The target was an SseB N-terminal domain-containing protein from Streptomyces: MTPPEPHAHGGRAHHDRARPPRPHTLAQPTEALLSTSPLPEAAESEHDQPLTLAILRRLVGNDWARLPGSTLVVLSADPEGNGYSPFSTYERARYAPEDDGLRGEVYPLESELANDPDLRRLFPQIPDNAVAALVIYPLG

The starting design was this 91-residue minibinder: RRRRRVVVVLRVVDEDGDEYEFEAVLVEERNPRTGRIYVLVWYELRRAETGEVVARGPFPLRGPLDEDFLERLRARILDVIARAKRRRRRR

Folding the sequences together gives this model.
Amino acid sequence: MTPPEPHAHGGRAHHDRARPPRPHTLAQPTEALLSTSPLPEAAESEHDQPLTLAILRRLVGNDWARLPGSTLVVLSADPEGNGYSPFSTYERARYAPEDDGLRGEVYPLESELANDPDLRRLFPQIPDNAVAALVIYPLG
Amino acid sequence: RRRRRVVVVLRVVDEDGDEYEFEAVLVEERNPRTGRIYVLVWYELRRAETGEVVARGPFPLRGPLDEDFLERLRARILDVIARAKRRRRRR
């Protein structure tokens, strides 16, 4: 159902029929539907592309372009959603994905290993499948 | 160079009584945008009895390397252990 064209967004949306922003927030009897299981996790696995800087730039420039600059970026504190925390810091590193594509290990840069025998002992070899990565750490 | 660097080896016992060895290189880092000091911890966590590596990688902690740092580090190591155990448990 394509209501009367979104490109008229310059004006105000006075029309209920143009769908005030609640077509998906409209109160169909969705609370019972909301209790249904999230079976689509398998589909999300099939579509797992890693977030790259190229994809991130596209999100910032397109999907998020109209968000206020004060919009907070919040990170999940773990993969199971047990908590949320804002950004703390980042590091450049190497990332070696495991076969499942959902996990991996982080290694120091070779330049850091070259100058640090103790670090080299802990990380004797960066795996051949490791790629350049930017690691983003949550505050908490 | 201005960054402090420390190597540690710690024995840690979790709430279940299981023993681990935590070996790490601790590096003070300065955030180039804010100037604040944090400690990047590059570590390997092993079961004490077997030597099996159960986790490795980095995490940051609030700096500097001061008297209270080891307490913050031990608390984080316990969280790392708990997370590693959740990954290995059958439910």

The binder's four strands lay against target strands carrying T89, E91, V106, Y107 and Y137, and against a target helix carrying D118, L119 and L122. The binder's own helix reached target E80 and R103. All structures and outcomes here came from prediction, with nothing measured in an assay. Each step was compared with the baseline, the best design up to that point.

## Step 1: positions 56 and 59

With R to Y at position 56 and F to L at position 59, the predicted interaction kept the baseline's strength. On the fourth strand, Y56 covered target E105 and F123 as arginine had, and added packing and a hydrogen bond with Y107. L59 gave up a marginal contact with target Y137. Neither mutation was kept.

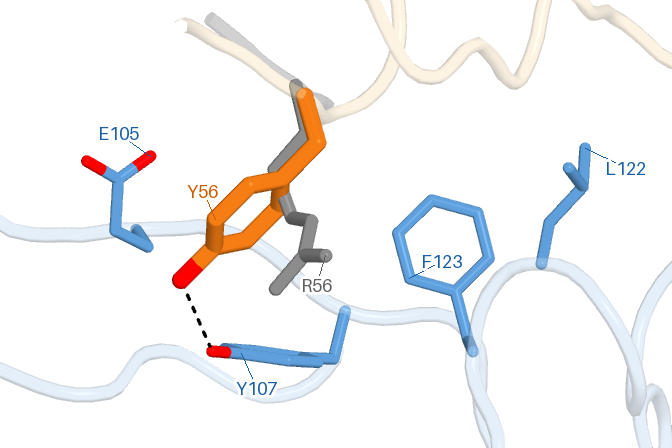
R to Y at position 56 near target E105, Y107 and F123, with the old side chain gray, the new one orange and target residues blue. Dashes in these pictures mark polar contacts in a single prediction; the description keeps to bonds found in a majority of the models.

## Step 2: position 42

The variant with W to R at position 42 was predicted to engage the target about as strongly as the baseline did. On the third strand, tryptophan had rested against target V106, Y107, P108, L119 and F123. Arginine retained L119 and F123 and formed salt bridges with E91 and E112, which perhaps offset the lost packing. W42 stayed.

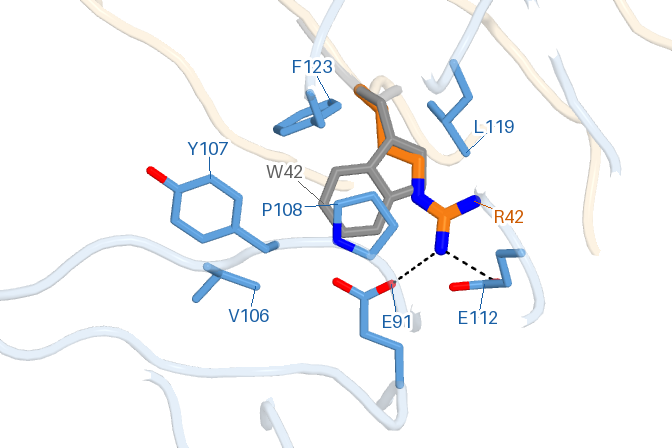
W to R at position 42, with target E91, E112, L119 and F123.

## Step 3: positions 23 and 40

According to the prediction, E to G at position 23 and L to H at position 40 made the binder better at holding the target. H40, on the third strand, kept leucine's packing against target E91 and added a hydrogen bond, while binder Y38 lost its own bond to that carboxylate. G23 gave up a salt bridge with target R121 and most contact with L122. Elsewhere, binder R33 gained a hydrogen bond to the backbone of target F87. Histidine plausibly suited the acidic partner, but neither mutation was tested alone. Both entered the baseline.

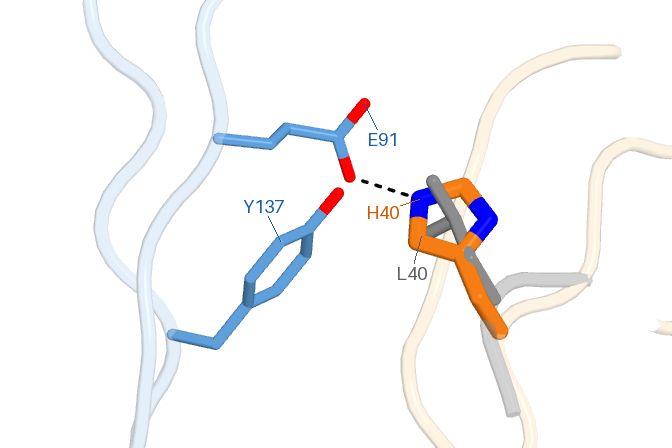
L to H at position 40, with target E91 and Y137.

## Step 4: position 42

For W to R at position 42 on this new baseline, the model indicated impaired binding. Arginine again traded packing for salt bridges with target E91 and E112, but now binder H40 lost its hold on E91. The two side chains may have competed for one carboxylate, a cost absent in step 2. W42 stayed.

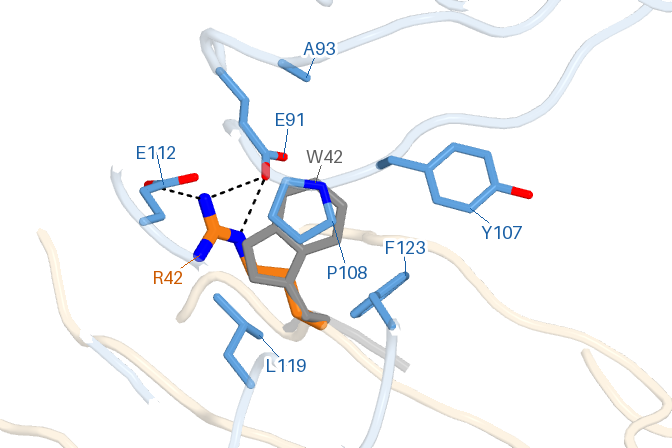
W to R at position 42, with target E91, Y107, E112 and F123.

## Step 5: position 25

Following V to A at position 25, the modelled complex was less stable. From the second strand, valine had packed against target D118 and L119, whereas alanine only grazed L119 and L122. Binder R5 also lost its salt bridge with D118. A methyl group was probably too small to fill the space against this helix, and V25 was retained.

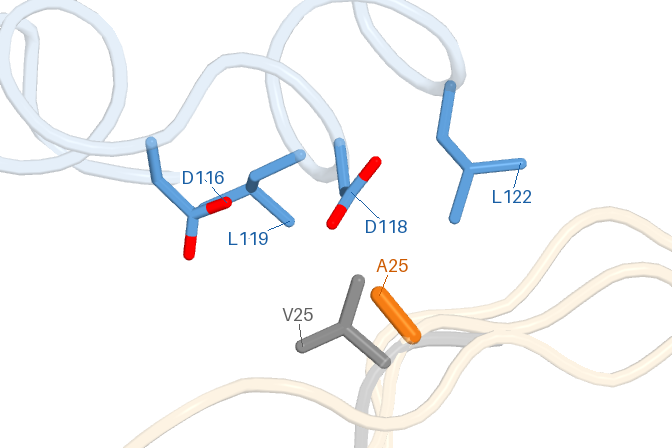
V to A at position 25, with target D118, L119 and L122.

## Step 6: positions 24 and 87

With A to T at position 24 and R to E at position 87, the predicted interaction lost strength. T24, like alanine, hardly reached target L122. On the binder's helix, E87 lost arginine's packing against target R103 and formed no salt bridge despite the opposite charge. Binder R56 also left target E105 and Y107. Both mutations were dropped.

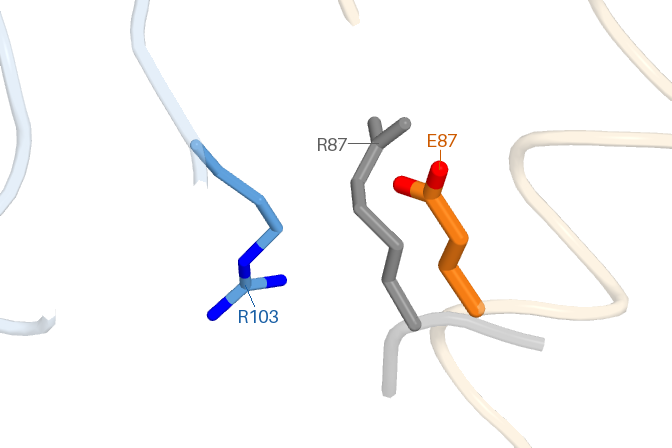
R to E at position 87, with target R103.

## Step 7: positions 44 and 62

The variant with E to A at position 44 and R to N at position 62 was predicted to engage the target more strongly. A44, on the third strand, packed against target L122, which glutamate had only skimmed. N62 lightly touched target L139, where arginine had had no steady partner. Removing a charge beside a leucine may have helped, though the two effects were not separated. Both mutations were carried forward.

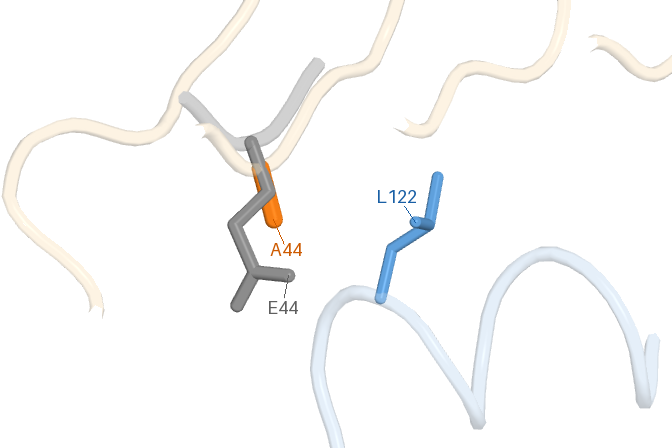
E to A at position 44, with target L122.

## Step 8: positions 56 and 90

According to the prediction, R to F at position 56 and R to K at position 90 made the binder worse at holding the target. F56 still packed against target E105, Y107 and F123 but could not reproduce arginine's hydrogen bond to the L122 backbone. K90 lay clear of target R103, and the binder shifted. Since tyrosine was tolerated in step 1, polar capacity at position 56 may have mattered, although both tests included a second mutation. The baseline stood.

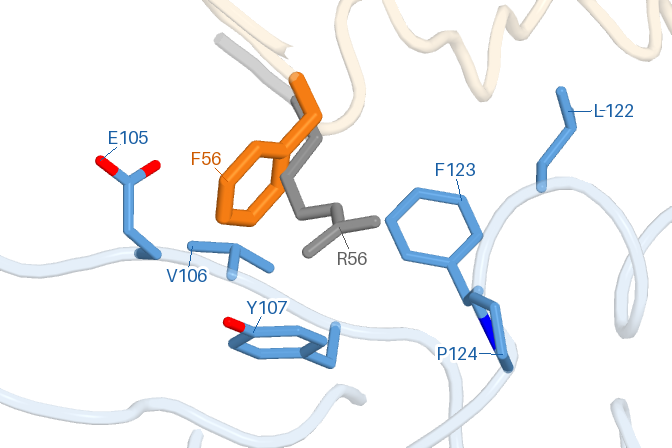
R to F at position 56, with target E105, Y107, L122 and F123.

## Step 9: positions 24 and 33

For A to V at position 24 and R to E at position 33, the model indicated impaired binding. V24 remained at the fringe of target L122. From a binder loop, R33 had packed against target F87 and bonded to its backbone. Glutamate, which cannot donate such a bond, made no steady contact, and binder N31 lost its bond to target S88. The pair was discarded.

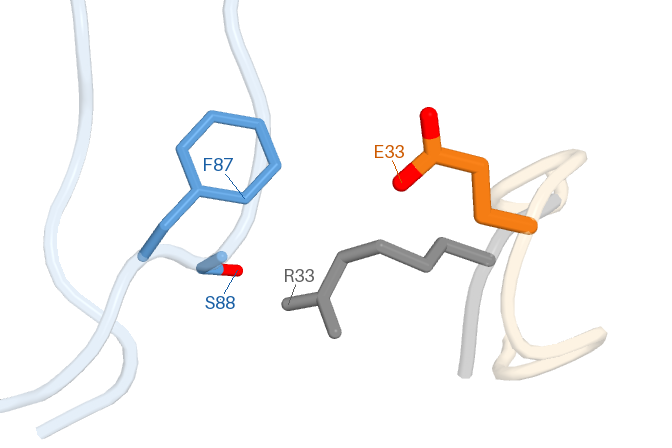
R to E at position 33, with target F87 and S88.

## Step 10: positions 5 and 38

Following R to E at position 5 and Y to K at position 38, the modelled complex was far less stable. On the first strand, E5 placed a negative charge beside target D116 and D118, where arginine had formed salt bridges. K38 bonded to target S88 and packed against T89, but binder N31 and R33 lost hydrogen bonds to that strand. Repulsion was a likely contributor, though it was not isolated. Neither mutation was kept.

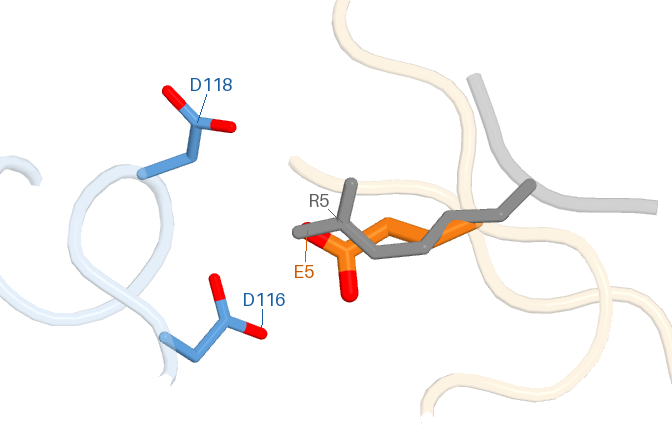
R to E at position 5, with target D116 and D118.

## Step 11: position 60

With P to L at position 60, the predicted interaction gained strength. Both residues packed against target Y137 from the fourth strand, and binder P58 lost contact with target E91, so the contacts did not explain the gain. Leucine may have fitted the ring better, or suited a strand better than proline. L60 joined the baseline.

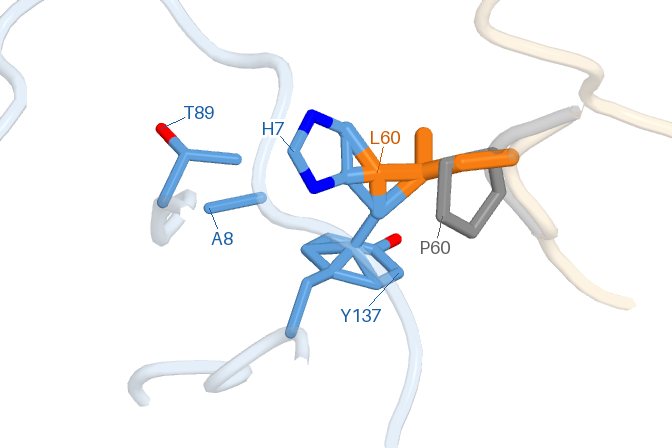
P to L at position 60, with the old binder laid onto the new pose near target T89 and Y137.

## Step 12: position 62

The variant with N to D at position 62 was predicted to engage the target about as strongly as the baseline did. Asparagine, by now hydrogen-bonded to the backbone of target L139, gave way to an aspartate without steady contacts. That bond apparently contributed little. N62 stayed.

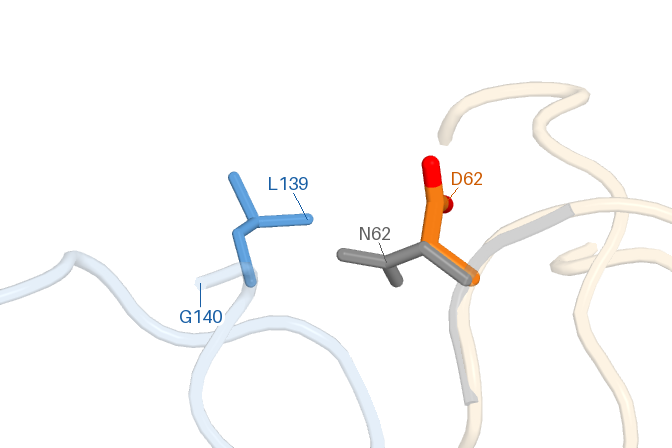
N to D at position 62, with target L139 and G140.

## Step 13: position 54

According to the prediction, V to S at position 54 made the binder no better or worse at holding the target. Neither side chain made steady target contact from this fourth-strand position, which probably explained the indifference. V54 stayed.

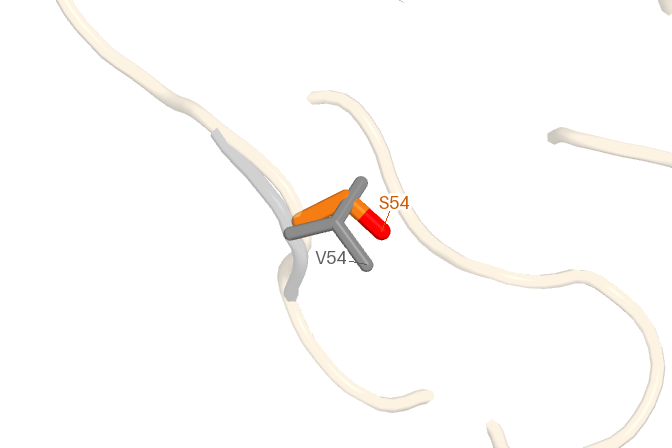
V to S at position 54, with no target residue close enough to draw.

## Step 14: positions 23 and 33

For G to V at position 23 and R to Y at position 33, the model indicated impaired binding. V23 packed against target L122, but binder V25 and R56 lost contacts with it. Y33 gave up arginine's packing on target F87 and its bonds to the F87 and S88 backbone. Together with step 9, this suggested a need for arginine, though it was never replaced alone. Both mutations were dropped.

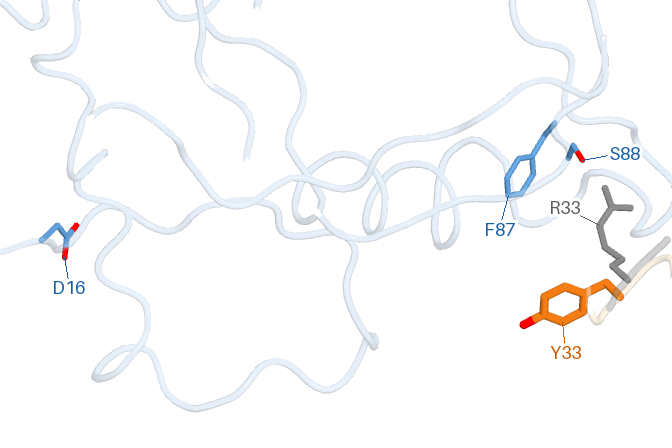
R to Y at position 33, with target F87 and S88.

## Step 15: positions 58 and 87

Following P to A at position 58 and R to K at position 87, the modelled complex was far less stable. A58 still packed against target V106, and K87 exchanged proximity to target R103 for a salt bridge with E98. Binder R56 lost its packing on target E105. Removing proline may have altered the fourth strand, but the contacts did not account for so large a drop. The baseline stood.

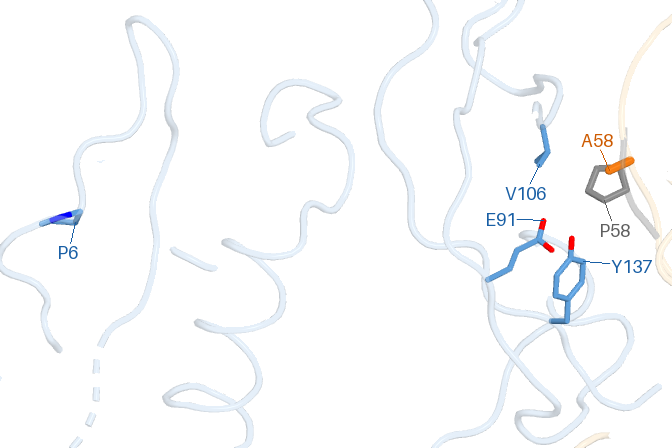
P to A at position 58, with target E91, V106 and Y137.

## Step 16: positions 62 and 90

With N to G at position 62 and R to Q at position 90, the predicted interaction kept its strength. G62 lost the bond to target L139, again at no apparent cost. Q90 removed a positive charge near target R103 without evident benefit. Neither mutation was kept.

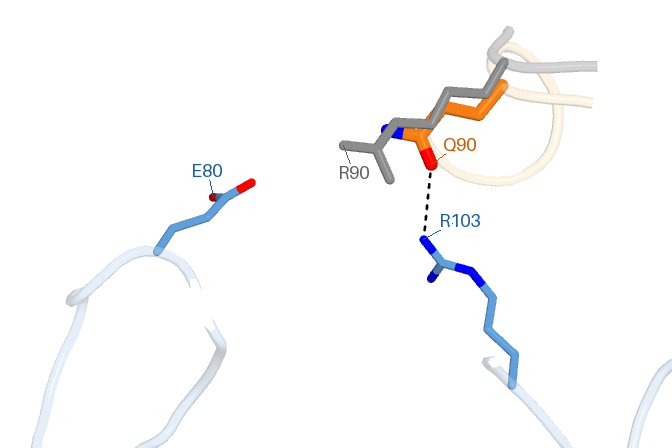
R to Q at position 90, with target E80 and R103.

## Step 17: position 87

The variant with R to W at position 87 was predicted to engage the target about as strongly as the baseline did. Tryptophan packed against target R103, replacing a like-charge pairing, so that repulsion was probably not limiting. R87 stayed.

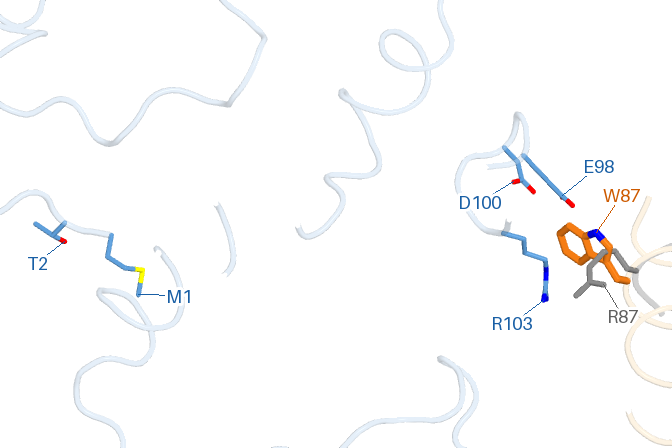
R to W at position 87, with target E98, D100 and R103.

## The final design

The best design came from step 11 and carried G23, H40, A44, L60 and N62: RRRRRVVVVLRVVDEDGDEYEFGAVLVEERNPRTGRIYVHVWYALRRAETGEVVARGPFLLNGPLDEDFLERLRARILDVIARAKRRRRRR

Its interface was modelled with confidence, and its predicted binding was far better than the starting design's.

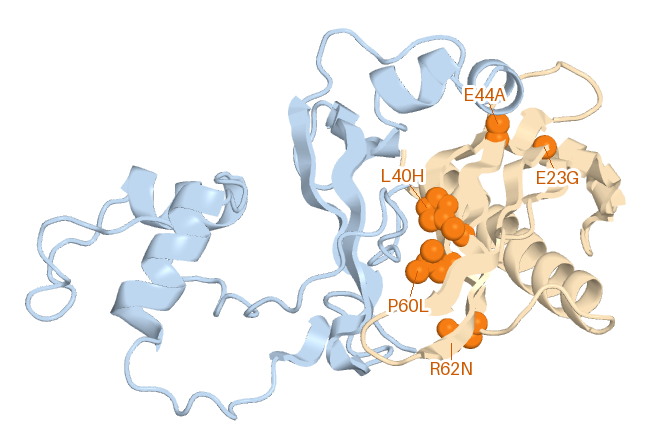
The final complex, with the target pale blue, the binder pale orange and side chains that differ from the start as orange spheres.

## What the predictions favored

The predictions favored nonpolar packing along the binder's strands: valine at 25 against the target's D118–L122 helix, tryptophan at 42 against V106–P108, L119 and F123, and leucine at 60 against Y137. Evidence from paired mutations also supported small residues at 23 and 44 near target L122, and proline at 58 beside V106.

Around that core, they favored polar partners, again judged from pairs: arginine at 5 for target D116 and D118, arginine at 33 for the F87 and S88 backbone, histidine at 40 for E91, and arginine or tyrosine at 56 beside Y107.

They argued against shrinking position 25, placing acids at 5 or 33, and putting arginine at 42 when H40 already held target E91. Positions 54 and 62 tolerated substitution, and removing like charges near target R103 brought no predicted gain.